A nanobody against an archaeal S24/S26 peptidase domain protein

The target was the Peptidase S24/S26A/S26B/S26C domain-containing protein from Candidatus Pacearchaeota archaeon.

Target sequence: MKDLLIKISRLILEMFGEVVVDEYKPTVDIPSPRDIVPNENIAYNKAKKTITIKGIRGDIWLTTVSDTNSMDPVMDYGHTCILTSDFNHEDLVIGSVVVYWNGERDIIHRITDIGDDDEGRFYILKGDNNSQPDNYIVRDWHIHWLLLGVIY

Starting nanobody, numbered sequentially along the chain: QVQLVESGGGSVQPGGSLRLSCVVSGYTFGEFPLGWFRQVPGKGLEWVSGINPRFGNTYYADSVKGRFTISQDNAKNTVYLQMNSLKPEDTAMYYCAADRPRPRSGKGYSYWGKGTQVTVSS

All structures and binding effects described here were computed, and only experiments could confirm them.

1. The first replacement was Arg100→Val in the binder's CDR3. Arg100 had rested against the target's Gly103 and hydrogen-bonded to its backbone. The variant was predicted to diminish binding, so the starting design remained the parent sequence. No reliable binding geometry emerged for it. Valine is short and has no side-chain hydrogen-bond donor, so it probably could not hold this target loop as arginine had.

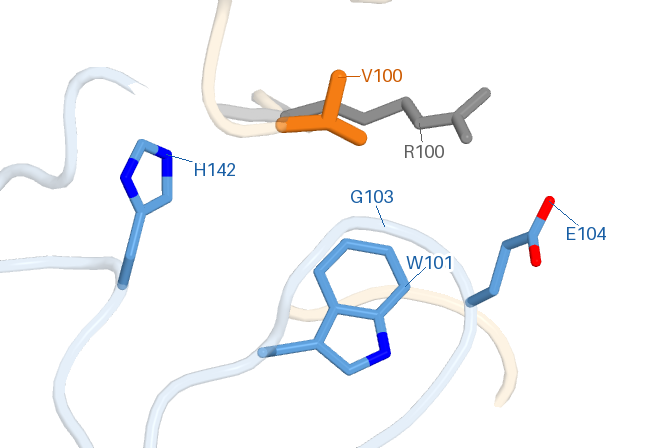
Arg100→Val near the target's Trp101, Gly103, Glu104 and His142, with the old side chain in gray, the new one in orange and target residues in blue. Only one of the repeated predictions is pictured each time, with dashes for its possible hydrogen bonds; a bond that most other predictions lack is treated as absent in the text.

2. Pro101→Tyr changed the next CDR3 position, where the proline had nestled among the target's Trp101, Asn102, Tyr136 and His142. This variant scored far below the parent sequence and was set aside. Its placement on the target was too uncertain to read contacts from. Proline is compact and restricts the backbone, so a tyrosine may have both crowded this largely aromatic site and loosened the loop.

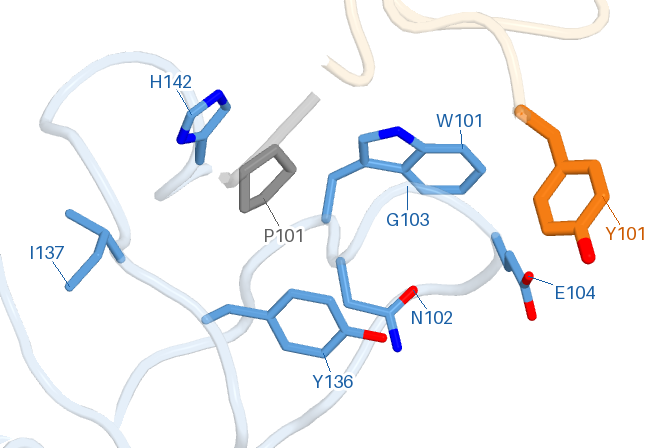
Pro101→Tyr, with the variant overlaid on the parent's pose, among the target's Trp101, Asn102, Tyr136 and His142.

3. Pro101→Leu put an aliphatic side chain in place of the same proline and its contacts with the target's Trp101, Asn102, Tyr136 and His142. The replacement was predicted to destabilize the complex severely and was dropped. Again, the binder could not be positioned with confidence. Since leucine and tyrosine both fared badly, hydrophobicity alone seemed insufficient, and proline's shape or rigidity was the likelier requirement.

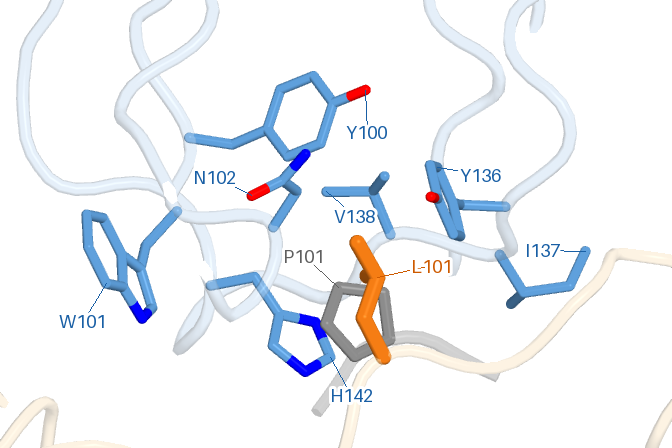
Pro101→Leu beside the target's Trp101, Asn102, Tyr136, Val138 and His142.

4. Pro103→Asp altered a CDR3 proline that had only grazed the target's Asn135 and Tyr136. It was predicted to boost binding, and the variant became the parent sequence. Asp103 settled against Asn135. Nearby, the binder's Arg102 lost its salt bridge to the target's Asp117 but also escaped the like charge of the target's Arg139, while the binder's Arg104 lost a backbone hydrogen bond to Asn135. A small polar side chain plausibly suited the asparagine, and relief of the repulsion may have helped offset the lost bonds.

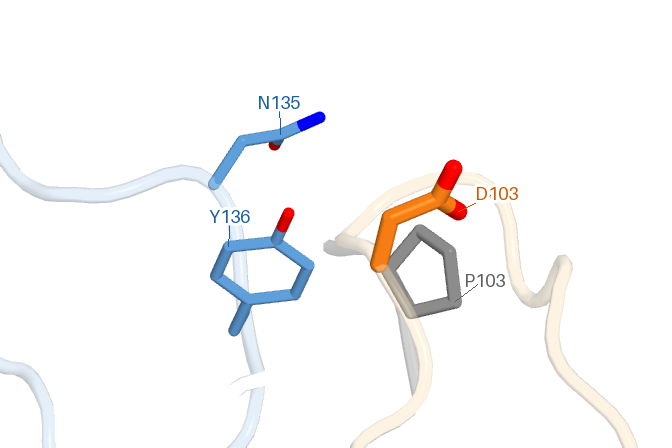
Pro103→Asp next to the target's Asn135 and Tyr136.

5. This variant combined Phe32→Tyr in CDR1 with Asn57→Arg in CDR2. Phe32 had lain against the target's Trp101, and Asn57 against its Trp145. Together the replacements were predicted to diminish binding sharply, and neither was adopted. Arg57 still touched Trp145 and formed a salt bridge with the target's Asp59, but Tyr32 made no lasting contact. The binder's Pro33 also came away from the target's His144, and its Trp47 from the target's His89 and Asp140. The salt bridge apparently did not compensate for this wider loss of packing, although the pairing left unclear which replacement caused it.

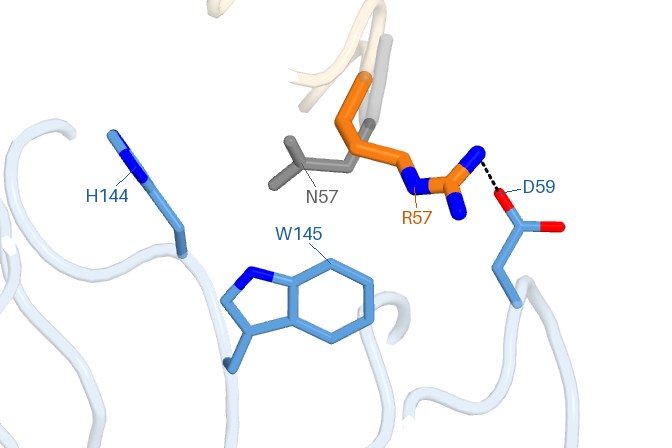
Asn57→Arg with the target's Asp59, His144 and Trp145.

6. Pro101→Ala and Asp103→Thr were made together in CDR3. The proline had sat among the target's Trp101, Asn102, Tyr136 and His142, and the aspartate against its Asn135. The variant scored well below the parent sequence, which was retained. Ala101 gained a backbone hydrogen bond to His142 but no longer reached Trp101, and Thr103 leaned on Tyr136 instead of Asn135. The binder's Asp99 also lost a hydrogen bond to His142. The result fitted a need for proline at position 101, though the threonine could have shared the blame.

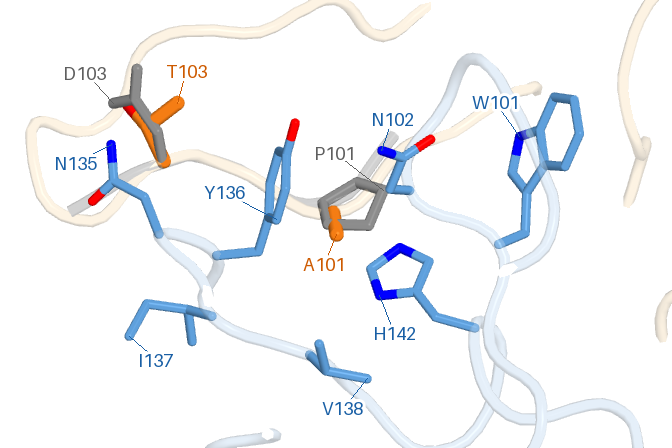
Pro101→Ala and Asp103→Thr near the target's Trp101, Asn102, Asn135, Tyr136 and His142.

7. Arg102→His replaced a CDR3 residue whose backbone had hydrogen-bonded to that of the target's Ile137. The change was predicted to destabilize the complex and was not kept. His102 preserved the bond, which does not directly involve the side chain, so the contacts did not explain the decline. Arginine's reach or its positive charge may have mattered near the acidic residues on this part of the target.

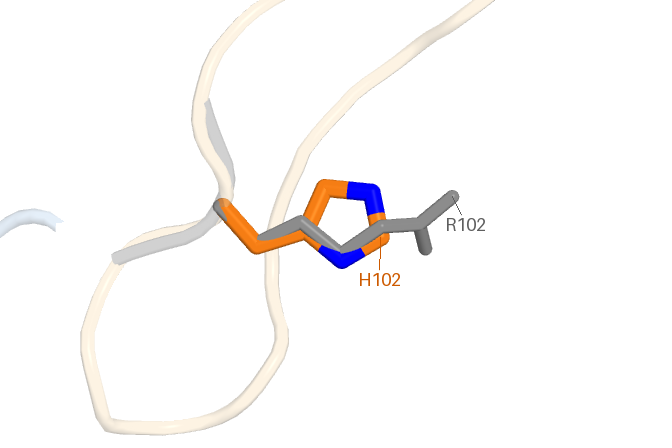
Arg102→His, with no target residue near enough to be drawn.

8. Asp103→Ala and Arg104→Val exchanged two charged CDR3 residues, both previously in contact with the target's Asn135, for small nonpolar ones. A large drop in binding was predicted, and the parent sequence stood. Ala103 shifted to the target's Tyr136, while Val104 stayed on Asn135 and made a backbone hydrogen bond with it. The binder's Arg102 again came close to the target's Arg139, and its Asp99 lost a backbone hydrogen bond to the target's His142. The loop seemed to have settled less favorably, but the effects of the two replacements could not be separated.

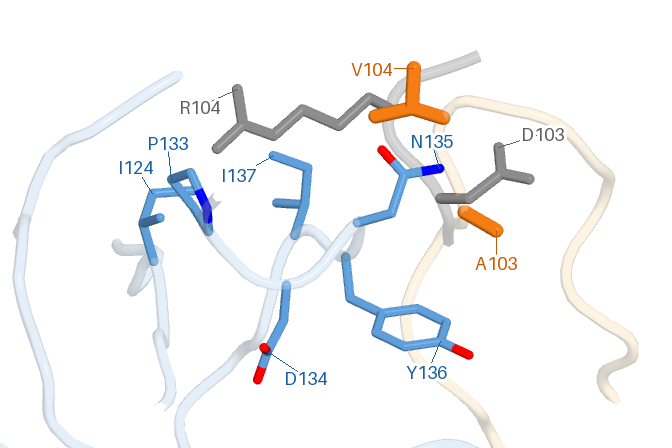
Asp103→Ala and Arg104→Val along the target's Asp134, Asn135, Tyr136 and Ile137.

9. Gly30→Ile in CDR1 was paired with Asp103→Pro, which restored the original CDR3 residue. Gly30 had made no consistent contact with the target, whereas Asp103 had touched its Asn135. The variant scored below the parent sequence and was discarded. Ile30 found no partner, and Pro103 merely brushed Asn135 and Tyr136. The binder's Arg102 recovered both its salt bridge to the target's Asp117 and its unfavorable approach to Arg139. This largely reversed variant 4 and supported aspartate at position 103, though a cost from Ile30 could not be excluded.

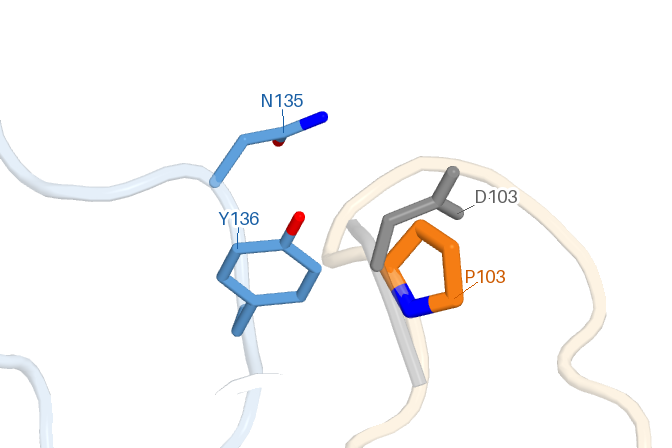
Asp103→Pro beside the target's Asn135 and Tyr136.

10. Pro33→Asn changed a CDR1 residue that had spanned the target's Trp101 and His144, both on strands. Binding was predicted to diminish, so the proline stayed. Asn33 touched Trp101 but not His144. The binder's Arg54 moved onto Trp101, while its Pro101 lost that contact and its Asp99 lost a backbone hydrogen bond to the target's His142. A polar, more flexible residue probably fitted the two rings less well, with effects that spread into CDR3.

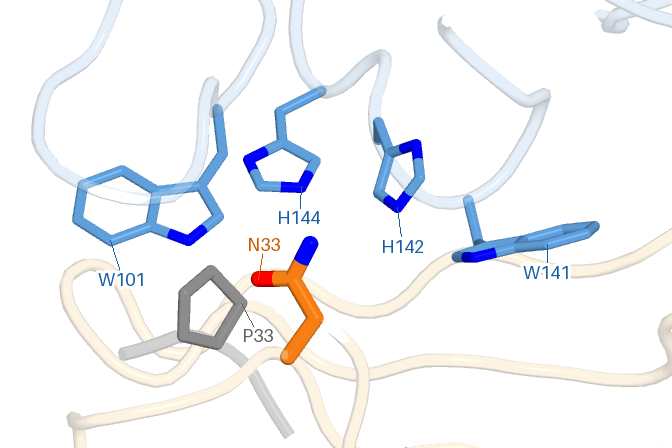
Pro33→Asn with the target's Trp101, Trp141, His142 and His144.

11. Phe32→Tyr was tried again, now with Asn52→Leu in CDR2. Phe32 had contacted the target's Trp101, while Asn52 had only skimmed its Asp106 and His144 in the parent sequence. The pair was predicted to stabilize the complex, and both were carried forward. Tyr32 kept the Trp101 contact, and Leu52 packed against the target's His144 and Trp145. The binder's Phe55 also reached Trp145, its Asn57 met the target's Asp59, and its Tyr59 switched its hydrogen bond to the backbone of His144. Contacts from the binder's Trp47 to the target's Asp140 and from its Lys65 to the target's Phe87 disappeared. Better nonpolar coverage of the aromatic strand was a plausible explanation, although neither replacement was tested alone. Tyr32 was evidently tolerable here, which cast more suspicion on Arg57 in variant 5.

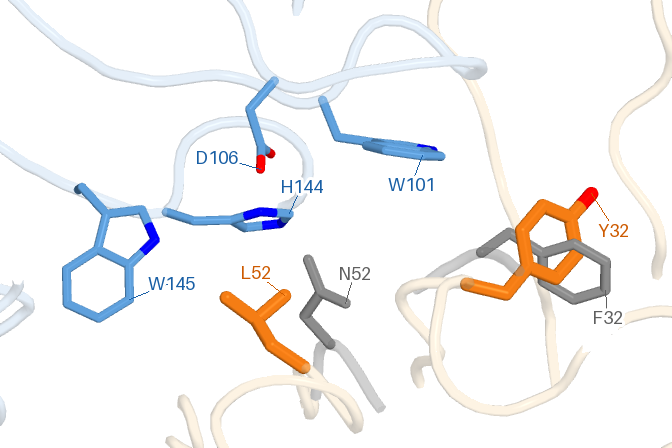
Asn52→Leu and Phe32→Tyr near the target's Trp101, Asp106, His144 and Trp145.

12. Asp103→Trp placed a large aromatic side chain where the CDR3 aspartate had met the target's Asn135. It was predicted to destabilize the complex greatly and was rejected. The variant yielded no dependable bound arrangement. The indole may have been too bulky, but size was unlikely to be the whole story, because the variants with alanine, threonine or proline here had also scored below their parents. Aspartate's charge may have mattered too.

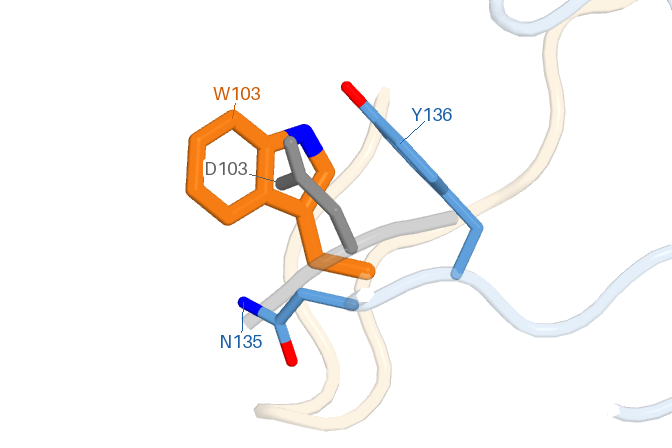
Asp103→Trp next to the target's Asn135 and Tyr136.

13. Tyr109→Arg changed a CDR3 residue with no persistent target contact. The variant scored above the parent sequence and took its place. Arg109 did not engage the target either, and the binder's Asp99 lost its backbone hydrogen bond to the target's His142. The contacts therefore offered no explanation for the gain, and an effect on loop shape or long-range electrostatics remained conjecture.

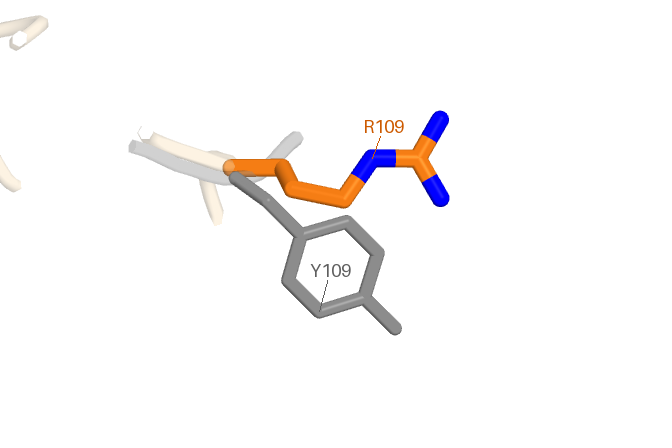
Tyr109→Arg, with no target residue within drawing range.

14. Tyr59→Arg replaced a CDR2 tyrosine that had packed against the target's Ser85 and His144 and hydrogen-bonded to the His144 backbone. The replacement was predicted to diminish binding and was not retained. Arg59 touched the target's Phe87 and His144 and bonded to the backbones of its Asp140 and Ile143. The binder's Lys65 lost a hydrogen bond to the target's Asn88, although its Asp62 moved clear of the like-charged target Glu90. The new bonds apparently could not substitute for the fit of tyrosine's ring and hydroxyl.

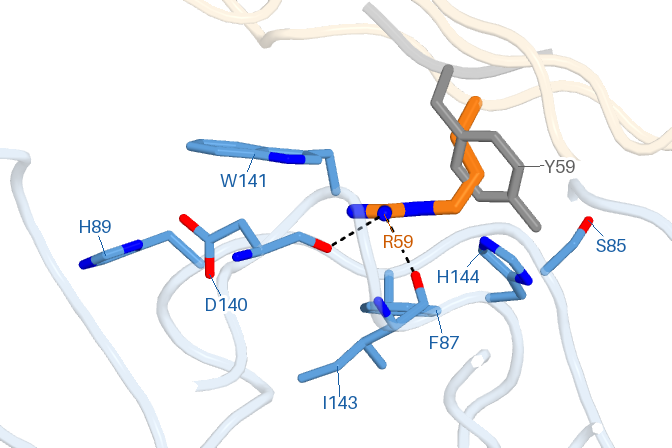
Tyr59→Arg among the target's Ser85, Phe87, Asp140, Ile143 and His144.

15. Tyr32→Ile and Tyr59→Leu made two aromatic binder residues aliphatic. Tyr32 had rested on the target's Trp101, and Tyr59 had touched its Ser85 and His144 and bonded to the latter's backbone. The variant scored below the parent sequence, so both tyrosines stayed. Ile32 lost hold of the target, and Leu59 kept only the packing against His144. The binder's Trp47 and Lys65 regained earlier contacts, but its Leu52 left the target's Trp145 and its Arg100 lost a hydrogen bond to the backbone of the target's Asn102. The shorter side chains probably covered the surface less well, though their separate costs were unknown.

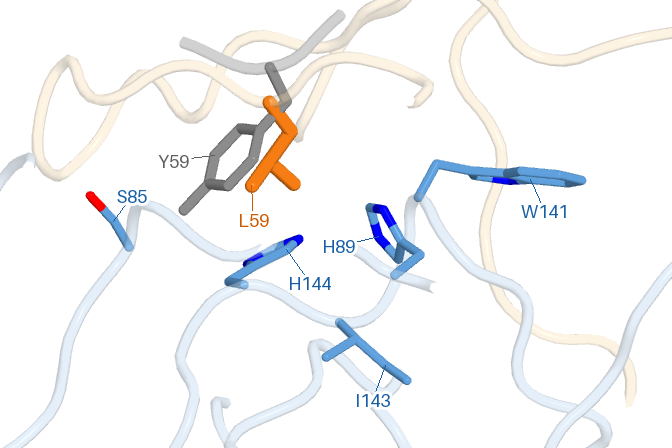
Tyr59→Leu with the target's Ser85, His89, Trp141, Ile143 and His144.

The best design was variant 13, which carried Phe32→Tyr, Asn52→Leu, Pro103→Asp and Tyr109→Arg. It scored far above the starting design, and its interface was predicted with moderate confidence.

Final sequence: QVQLVESGGGSVQPGGSLRLSCVVSGYTFGEYPLGWFRQVPGKGLEWVSGILPRFGNTYYADSVKGRFTISQDNAKNTVYLQMNSLKPEDTAMYYCAADRPRDRSGKGRSYWGKGTQVTVSS

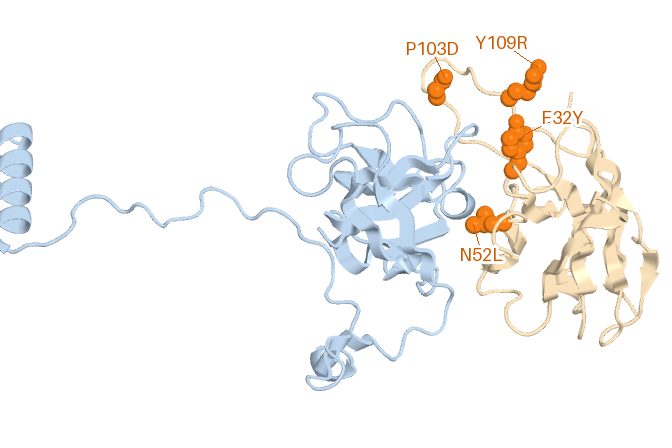
The final complex, with the target in pale blue, the binder in pale orange and the side chains that differ from the start as orange spheres.

The predictions favored a binder that covered the target's aromatic surface with closely fitting rings and nonpolar side chains. Around the target's Trp101, that meant prolines at binder positions 33 and 101 and an aromatic residue at 32. Along the target's His144 and Trp145, the best design used Leu52, Phe55 and Tyr59, with the tyrosine also supplying a hydrogen bond. The binder's Phe37 and Trp47 packed against the target's Trp141, and its Asp99 hydrogen-bonded to Trp141 and His142, though none of these three binder residues was varied.

Toward the target's loops, the predictions favored polar, charged CDR3 residues: Arg100 to reach the backbone near the target's Asn102 and Gly103, and Asp103 beside Arg104 at its Asn135. Arg102 was also preferred, and in the final model it bonded to the backbone of the target's Ile137 and formed a salt bridge with Glu119. Arg109 was favored without a visible reason. The predictions argued against replacing Pro33 or Pro101, shortening Arg100, putting bulk at binder position 103, or giving up established ring packing for a new salt bridge or extra hydrogen bonds.